Researcher: The target is a bacterial four-helix bundle protein, with this sequence: MIYNLHMSETKESLEKRLKLFCFEIVKLTRSLPKTEENKIFGRQIIRSASSIGANYAEAVYGQTRQEFLHCMSISRKETNETLYWLEMILFVNPGYNIKINPLLEENKQILKIFISSIKTIHKNNSK

The starting design is a 91-residue minibinder: SEEEALREVIRQYREFLRRNGFGGGNPRVSNLDAATRLVQLLEQHGIPVTAEIVLRALRAVFPDPEDAEAIFMIITLLFPDLREKFLDELN

Co-folded model of the target and the binder:
């Protein structure tokens, strides 16, 4: 039996998942009160969230190991930064916890995906 | 045997990479293509897709261990079911 892209098409691909995450972040920022801190945090989180998927795509559609490693490093860094901005947005908008908490959970799951892929390499190399 | 099938997969994968210039100055395939092709070849030959087998094939093909690790990481990122299976296998 050929393991093919059918499995990845019946499950949300990581590329699509990262785009949807960024879309939900944009929706969140549009829903926030128009305070100075929300404008500043909103600009930061949109930049960082959009960079996760953009660098992931550049990594996997790239044609070299150097390009892959470099872009994946950026994608992981931006995932961490997006988590930081979500926490800051929640801190200054405590009434938004119902809307923000699912995004915090998704952000953590995205980070786990990147970390777990690294763990498989490190565990195998140390043995 | 499974070992003979794996040797044929390694041969075919090496030829795919060479034919498409992967690792050279003007490759015709992406990192995604290289990762996907190995999984496809293993399945076509009826070989279980395990972390051990994938790493053995990659290490046979890529002299630089960092290249093998990069493609292995891409496989785990592209195929969630394989990522979970590999984590279980390595624990």
């Amino acid at each position: 039996m050929i393991y093919n892209l059918h499995m990845s098409e019946t499950k949300e691909s990581l590329e699509k998942r990262l785009k949807l995450f960024c879309f939900e972040i944009v929706k969140l920022t549009r829903s926030l009160p128009k305070t100075e801190e929300n404008k500043i945090f909103g600009r930061q989180i949109i930049r960082s969230a959009s960079s996760i998927g953009a660098n992931y795509a550049e990594a996997v559609y790239g044609q070299t190991r150097q390009e892959f490693l470099h872009c994946m490093s950026i994608s992981r860094k931006e995932t961490n930064e997006t988590l930081y901005w979500l926490e800051m947005i929640l801190f200054v908008n405590p009434g938004y916890n119902i809307k923000i908490n699912p995004l915090l959970e998704e952000n953590k799951q995205i980070l786990k995906i990147f970390i777990s892929s690294i763990k498989t390499i490190h565990k195998n190399n140390s043995k | 045997s499974e070992e003979e099938a794996l040797r044929e997969v390694i041969r075919q994968y090496r030829e795919f990479l060479r034919r498409n210039g992967f690792g050279g100055g003007n490759p015709r395939v992406s990192n995604l293509d290289a990762a996907t092709r190995l999984v496809q070849l293993l399945e076509q030959h009826g070989i279980p897709v395990t972390a051990e087998i994938v790493l053995r094939a990659l290490r046979a093909v890529f002299p630089d261990p960092e290249d093998a690790e990069a493609i292995f990481m891409i496989i785990t990122l592209l195929f969630p079911d394989l990522r979970e299976k590999f984590l279980d296998e390595l624990n």

How does it sit?

Modeller: The structures are predictions, and every effect on binding comes from calculation rather than experiment. Binder residues 27–32, running from a loop into helix 2, meet the target around Val60–Thr64, where the binder's Asn31 hydrogen-bonds to the backbone. Binder helix 4 lies across the target's Arg65, Phe68, Ser117 and Ile121, while helix 5 reaches target residues Ile113 to Asn124.

Researcher: With that as the reference, what does Ser30→Glu/Val39→Phe do to the binder?

Modeller: It is expected to hurt. Ser30, in the loop, rests against the target's Tyr61, and Val39 in helix 2 grazes the target's Tyr3. The variant adds charge and bulk but cannot be placed reliably, so the cause is unclear.

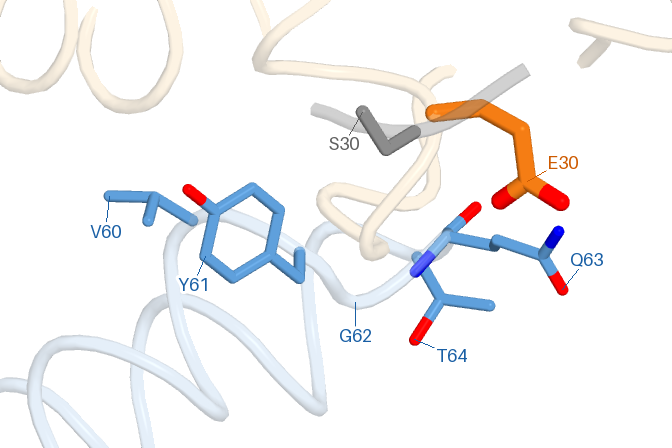
Ser30→Glu laid onto the reference pose near target Tyr61 and Gln63, with the old side chain gray, the new one orange and target residues blue. In every panel, a dashed line is a polar contact in that particular model; a bond that most other predictions lack is treated as absent in the text.

Researcher: What about Pro27→Gln/Ile74→Tyr?

Modeller: This pair is expected to hurt. Pro27 lies against the target's Gln63 and hydrogen-bonds to it through the backbone, while Ile74 in helix 4 meets the target's Phe68. Losing proline could loosen the loop, and tyrosine could crowd the helix, but the variant's pose is too uncertain to tell.

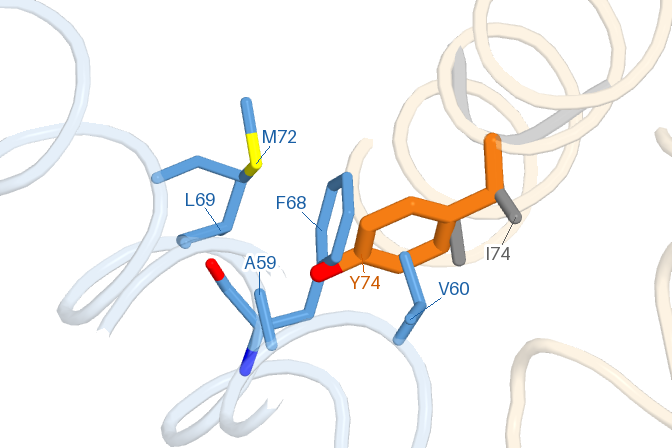
Ile74→Tyr laid onto the reference pose near target Val60, Phe68 and Met72.

Researcher: And Leu78→Phe/Arg83→Ala?

Modeller: The expectation is that it hurts. Leu78 in helix 4 only brushes the target's Ser8 and Tyr56, and Arg83 in helix 5 leans on the target's Ile113. Alanine probably cannot reach as far, though no dependable pose emerges and either substitution could be responsible.

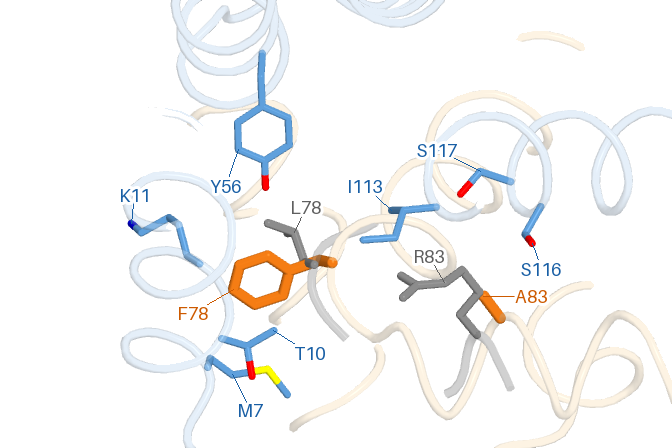
Leu78→Phe/Arg83→Ala with target Tyr56, Ile113 and Ser116.

Researcher: What does Leu78→His do alone?

Modeller: It too is expected to hurt. A more polar ring replaces a hydrophobic side chain at the edge of the interface, and the binding mode is uncertain. Leucine's faint contacts do not explain the loss.

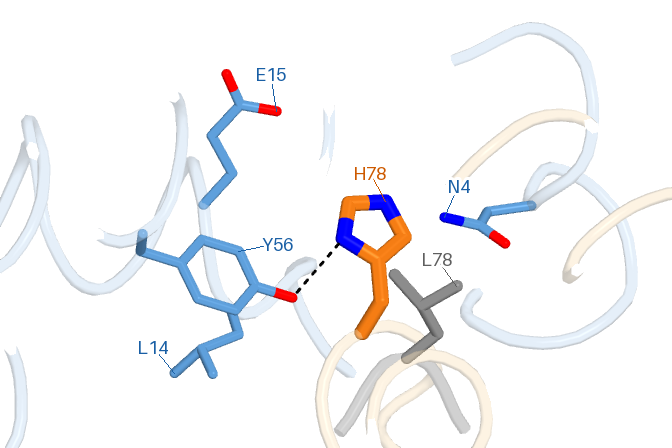
Leu78→His with target Leu14, Glu15 and Tyr56.

Researcher: How does Val29→Ala/Thr76→Ile/Leu77→Val fare?

Modeller: Together they are expected to hurt. Val29 in the loop hardly meets the target's Gln63. In helix 4, Thr76 hydrogen-bonds to the target's Ser117, and Leu77 sits among target side chains including Leu14, Tyr56, Phe68 and Met72. Isoleucine lacks the hydroxyl and valine is shorter than leucine. Both are plausible costs, although the variant has no trustworthy pose.

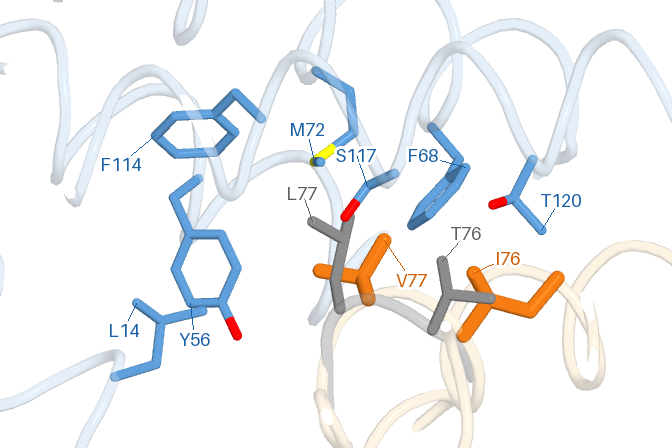
Leu77→Val/Thr76→Ile with target Leu14, Tyr56, Met72 and Ser117.

Researcher: And Leu55→Ile/Leu77→Ala?

Modeller: That variant is expected to hurt. Leu55 in helix 3 touches the target's Asn124, and alanine at 77 would leave much of leucine's hydrophobic pocket empty. The pocket is my suspect, but the pose is unresolved and the substitutions come together.

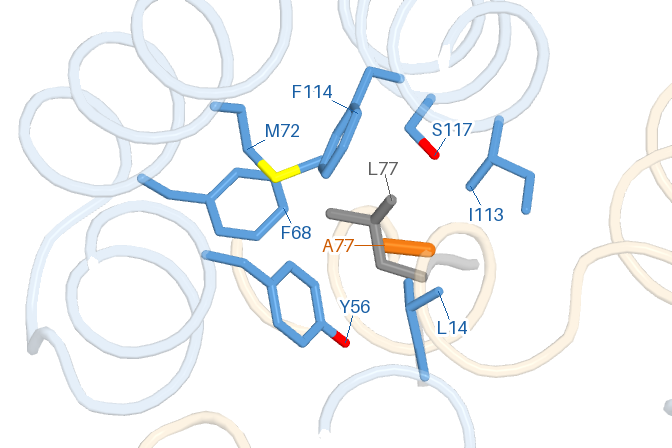
Leu77→Ala with target Leu14, Tyr56, Phe68 and Met72.

Researcher: What happens with Val29→Ala/Ala70→Tyr/Leu78→His?

Modeller: It is expected to help greatly, and all three carry forward in the new reference. Ala70 in helix 4 touches the target's Arg65, Phe68 and Leu69; tyrosine keeps Arg65 and Phe68 and trades Leu69 for Thr64. Ala29 and His78 make only glancing contacts. The binder also shifts, bringing its Asn31 against the target's Val60 and Gly62 and drawing its Leu55 away from the target's Asn124.

An aromatic ring can cover much more surface than a methyl group, so Tyr70 is a plausible contributor, but no variant isolates it. Histidine at 78 is expected to hurt alone, so it is either carried by its partners or better suited to the shifted pose.

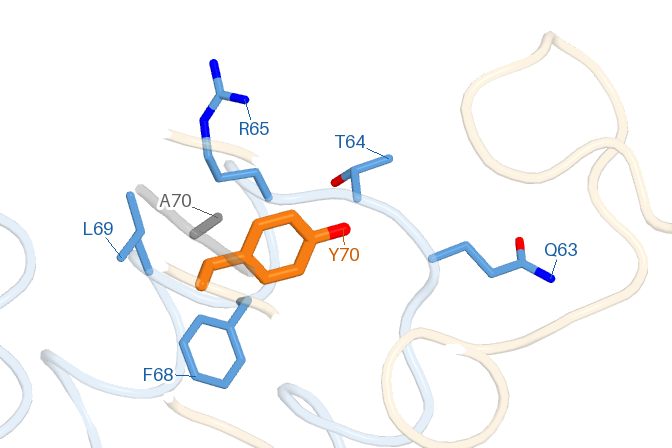
Ala70→Tyr with target Thr64, Arg65 and Phe68.

Researcher: From there, what about Arg59→Asn/Glu69→Ala/Phe86→Ile?

Modeller: Expect it to hurt badly. Glu69 in helix 4 rests on the target's Ile121, while Arg59 in helix 3 and Phe86 in helix 5 have no persistent target contact. The variant has no reliable placement. It may lose the Ile121 contact or disturb the binder's own fold.

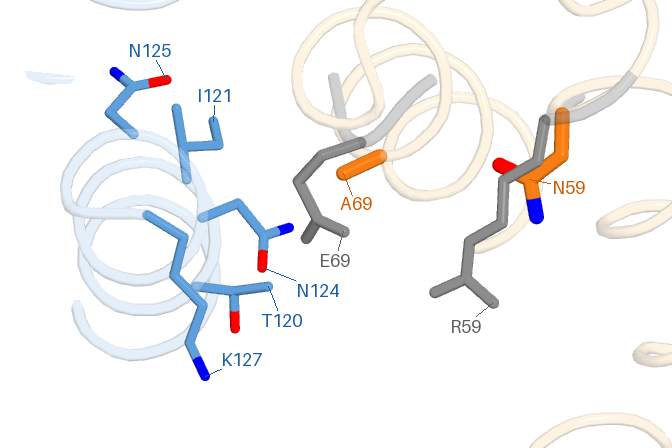
Glu69→Ala/Arg59→Asn with target Ile121, Asn124 and Asn125.

Researcher: And Tyr70→Trp/His78→Asp?

Modeller: This is expected to hurt considerably. Tryptophan may be too broad for tyrosine's place beside the target's Thr64, Arg65 and Phe68, or a negative charge may be unwelcome near the target's Ser13 and Tyr56. With the pose uncertain, both remain conjectures.

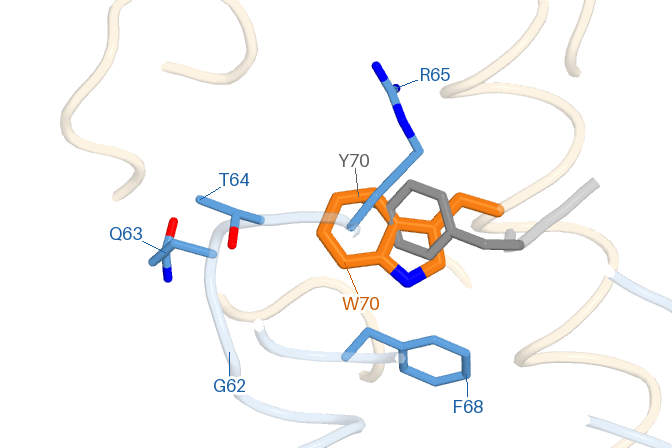
Tyr70→Trp with target Thr64, Arg65 and Phe68.

Researcher: What does Asp67→Leu do?

Modeller: On its own it is expected to hurt a great deal. Asp67 in helix 4 forms a salt bridge with the target's Arg65, which uncharged leucine cannot make. No convincing pose remains, suggesting that this charge pair helps position the binder.

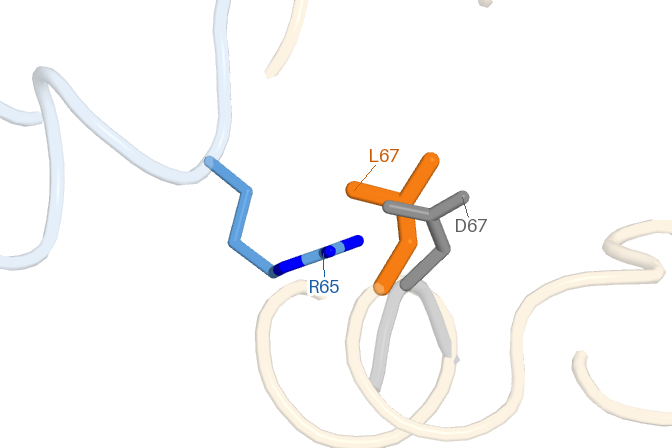
Asp67→Leu laid onto the reference pose beside target Arg65.

Researcher: How about Met73→Thr?

Modeller: It is expected to help, and Thr73 joins the reference. Methionine in helix 4 spreads across the target's Phe68, Ser117, Thr120 and Ile121, whereas threonine just skims Ser117. The contacts alone do not explain the gain. Perhaps a shorter side chain lets the helix settle more comfortably.

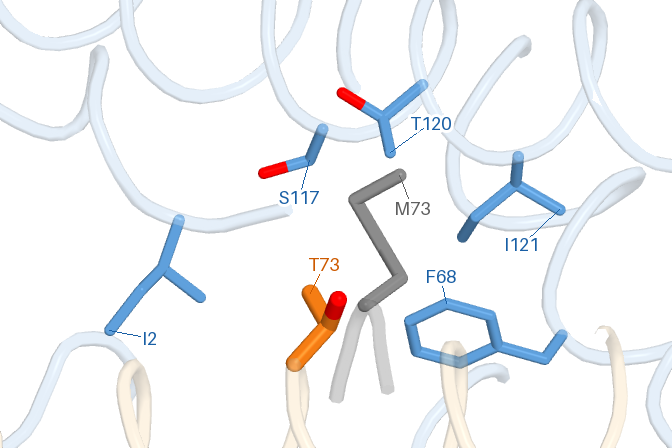
Met73→Thr with target Phe68, Ser117, Thr120 and Ile121.

Researcher: And Asn31→His/Arg83→Met?

Modeller: The pair is expected to hurt severely. Like asparagine, His31 hydrogen-bonds to the target backbone at Ala59, Gly62 and Thr64, and it adds contact with Phe68. However, the backbone bond to the target's Val60 goes, as does the contact between the binder's Tyr70 and the target's Thr64. Met83 brushes the target around Leu14 and Ile113, where arginine now has no lasting contact. The larger ring at 31 may crowd the site, though Met83 could share the blame.

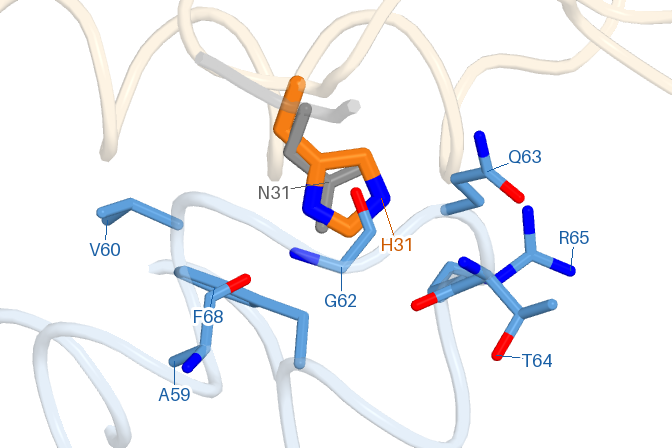
Asn31→His with target Ala59, Gly62, Thr64 and Phe68.

Researcher: What about Asn31→Phe alone?

Modeller: That is also expected to hurt severely. Phenylalanine lies against the target's Gln63, Thr64, Arg65 and Phe68, but its side chain cannot make asparagine's hydrogen bonds. The binder's Tyr70 again loses the target's Thr64. Since histidine retains those side-chain bonds and its variant still suffers, I infer that this site needs compactness as well as polarity.

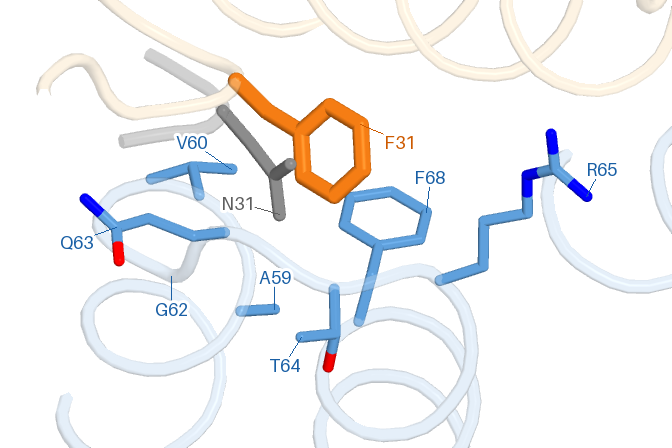
Asn31→Phe with target Gly62, Thr64, Arg65 and Phe68.

Researcher: How does Glu52→Asp/Pro80→Leu compare?

Modeller: It is expected to help, and both enter the reference. Position 52 in helix 3 makes no sustained target contact either way. Pro80 in helix 5 touches the target's Lys11, Glu12 and Ser13; leucine covers Glu12 through Leu14 and forms a backbone hydrogen bond with Glu12. The binder's Thr73 also gains the target's Phe68, and its Leu77 gains the target's Met72 and Ser117, while its Asn31 loses the bond to Val60. Unlike proline, leucine has a backbone NH to donate, which may explain the benefit, although Asp52 could contribute indirectly.

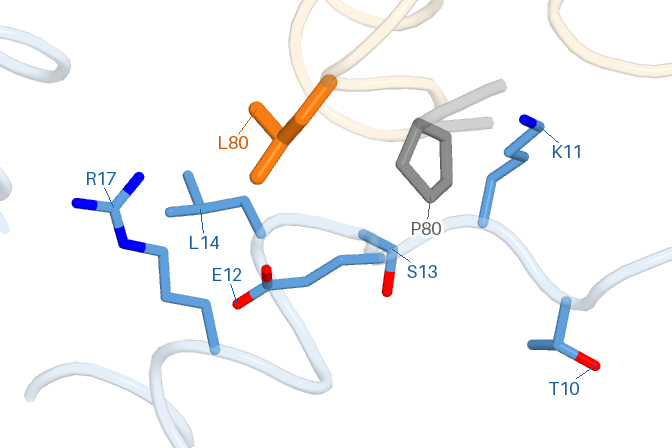
Pro80→Leu with target Glu12, Ser13 and Leu14.

Researcher: And Ser30→Trp/Asp67→Trp/Leu80→Lys?

Modeller: They are expected to hurt heavily. The variant puts bulk beside the target's Tyr61, removes Asp67's salt bridge to the target's Arg65 and brings charge next to the target's Leu14. Its pose is undetermined. Losing the aspartate fits the Asp67→Leu result, but all three may matter.

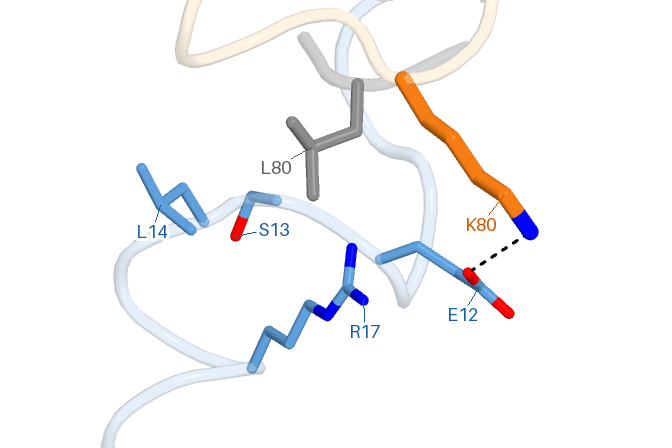
Leu80→Lys with target Glu12, Leu14 and Arg17.

Researcher: What of Ala29→Glu/Glu66→Gln/Ile74→Glu?

Modeller: This combination is expected to hurt substantially. Ala29 grazes the target's Gln63, Glu66 in helix 4 now forms a salt bridge with the target's Arg65, and Ile74 nestles against the target's Val60 and Phe68. No credible pose emerges. Neutralizing Glu66 and burying a charge at 74 are both likely costs, which this variant cannot separate.

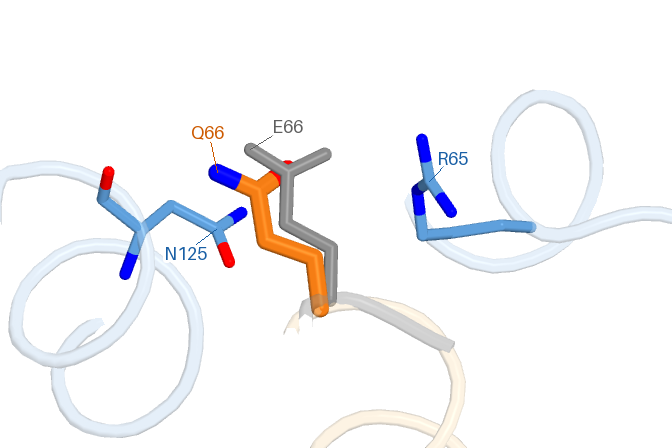
Glu66→Gln laid onto the reference pose near target Arg65 and Asn125.

Researcher: What does Leu77→Met do?

Modeller: It is expected to hurt. Methionine keeps leucine's contacts with the target's Leu14, Tyr56, Met72 and Ser117 and adds Ile113 and Phe114. The backbone hydrogen bond to the target's Leu14 passes from binder position 77 to His78. Touching more residues need not mean fitting better, and leucine's branched, less flexible shape may suit this pocket more closely.

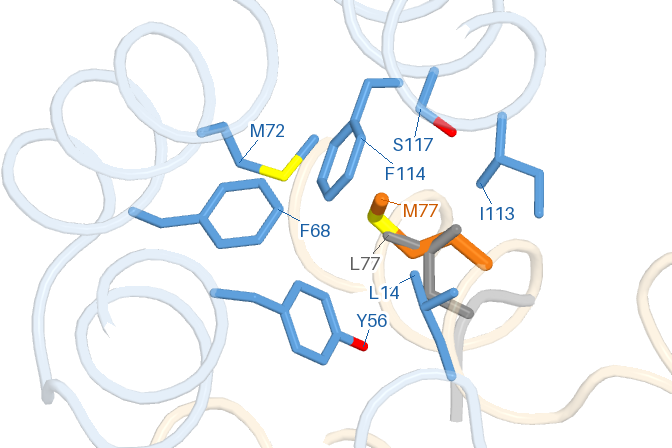
Leu77→Met with target Leu14, Tyr56, Met72 and Ile113.

Researcher: And Glu69→Gln/Leu77→Gln?

Modeller: The expectation is that it hurts. Glu69 now hydrogen-bonds to the target's Asn124, whereas Gln69 lies against Thr120 and Ile121. Gln77 gives up leucine's pocket contacts and touches only the target's Ile113. The binder's His78 gains bonds to the target's Leu14 and Tyr56, but its Thr73 loses the target's Phe68 and its Arg83 loses a bond to the target's Ser116. A polar amide probably suits the oily pocket poorly, though Gln69 may also be costly.

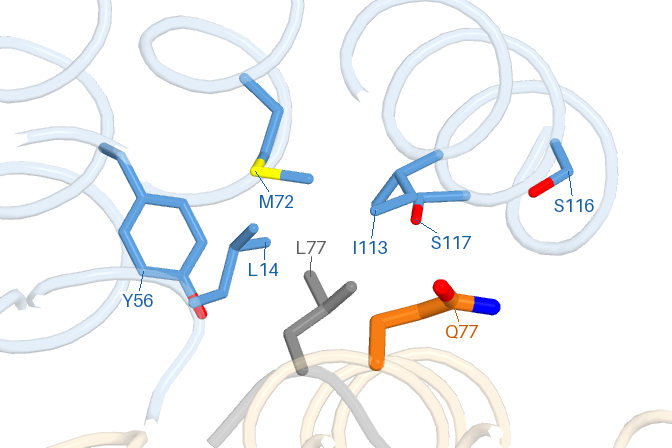
Leu77→Gln with target Leu14, Tyr56, Met72 and Ile113.

Researcher: Which design comes out best overall?

Modeller: The one carrying Val29→Ala/Glu52→Asp/Ala70→Tyr/Met73→Thr/Leu78→His/Pro80→Leu. It is predicted to bind far better than the start, with a confidently modelled interface. Its sequence is: SEEEALREVIRQYREFLRRNGFGGGNPRASNLDAATRLVQLLEQHGIPVTADIVLRALRAVFPDPEDAEYIFTIITLHFLDLREKFLDELN

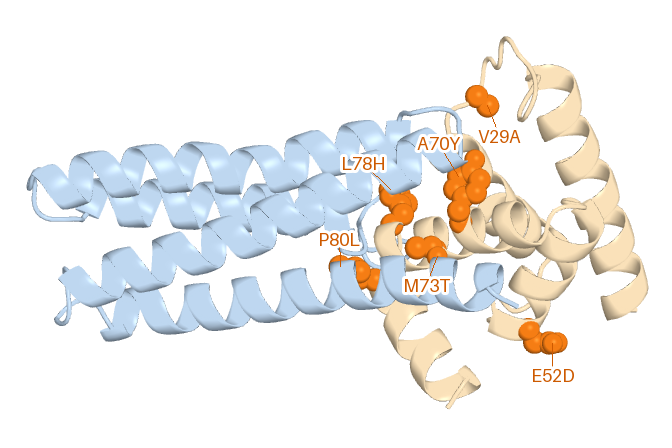
The final complex, with the target pale blue, the binder pale orange and side chains that differ from the start as orange spheres.

Researcher: So what does this target want from a binder?

Modeller: The predictions favor a compact polar side chain, asparagine, at binder position 31 to bond with the target backbone at Ala59, Gly62 and Thr64. They favor negative charge facing the target's Arg65, most clearly from Asp67, with Asp64 and Glu66 alongside. Helix 4 supplies the central packing: Tyr70, Ile74 and a small Thr73 around the target's Phe68, and Leu77 among the target's Leu14, Tyr56 and Met72. Leu80 extends the interface to the target's Glu12–Leu14 stretch, with a backbone hydrogen bond to Glu12.

They argue against rings at 31, loss of the charge at 67 and methionine at 77. Shorter or polar residues at 77, tyrosine or glutamate at 74 and tryptophan at 70 also look unfavorable, though that evidence comes only from combined substitutions.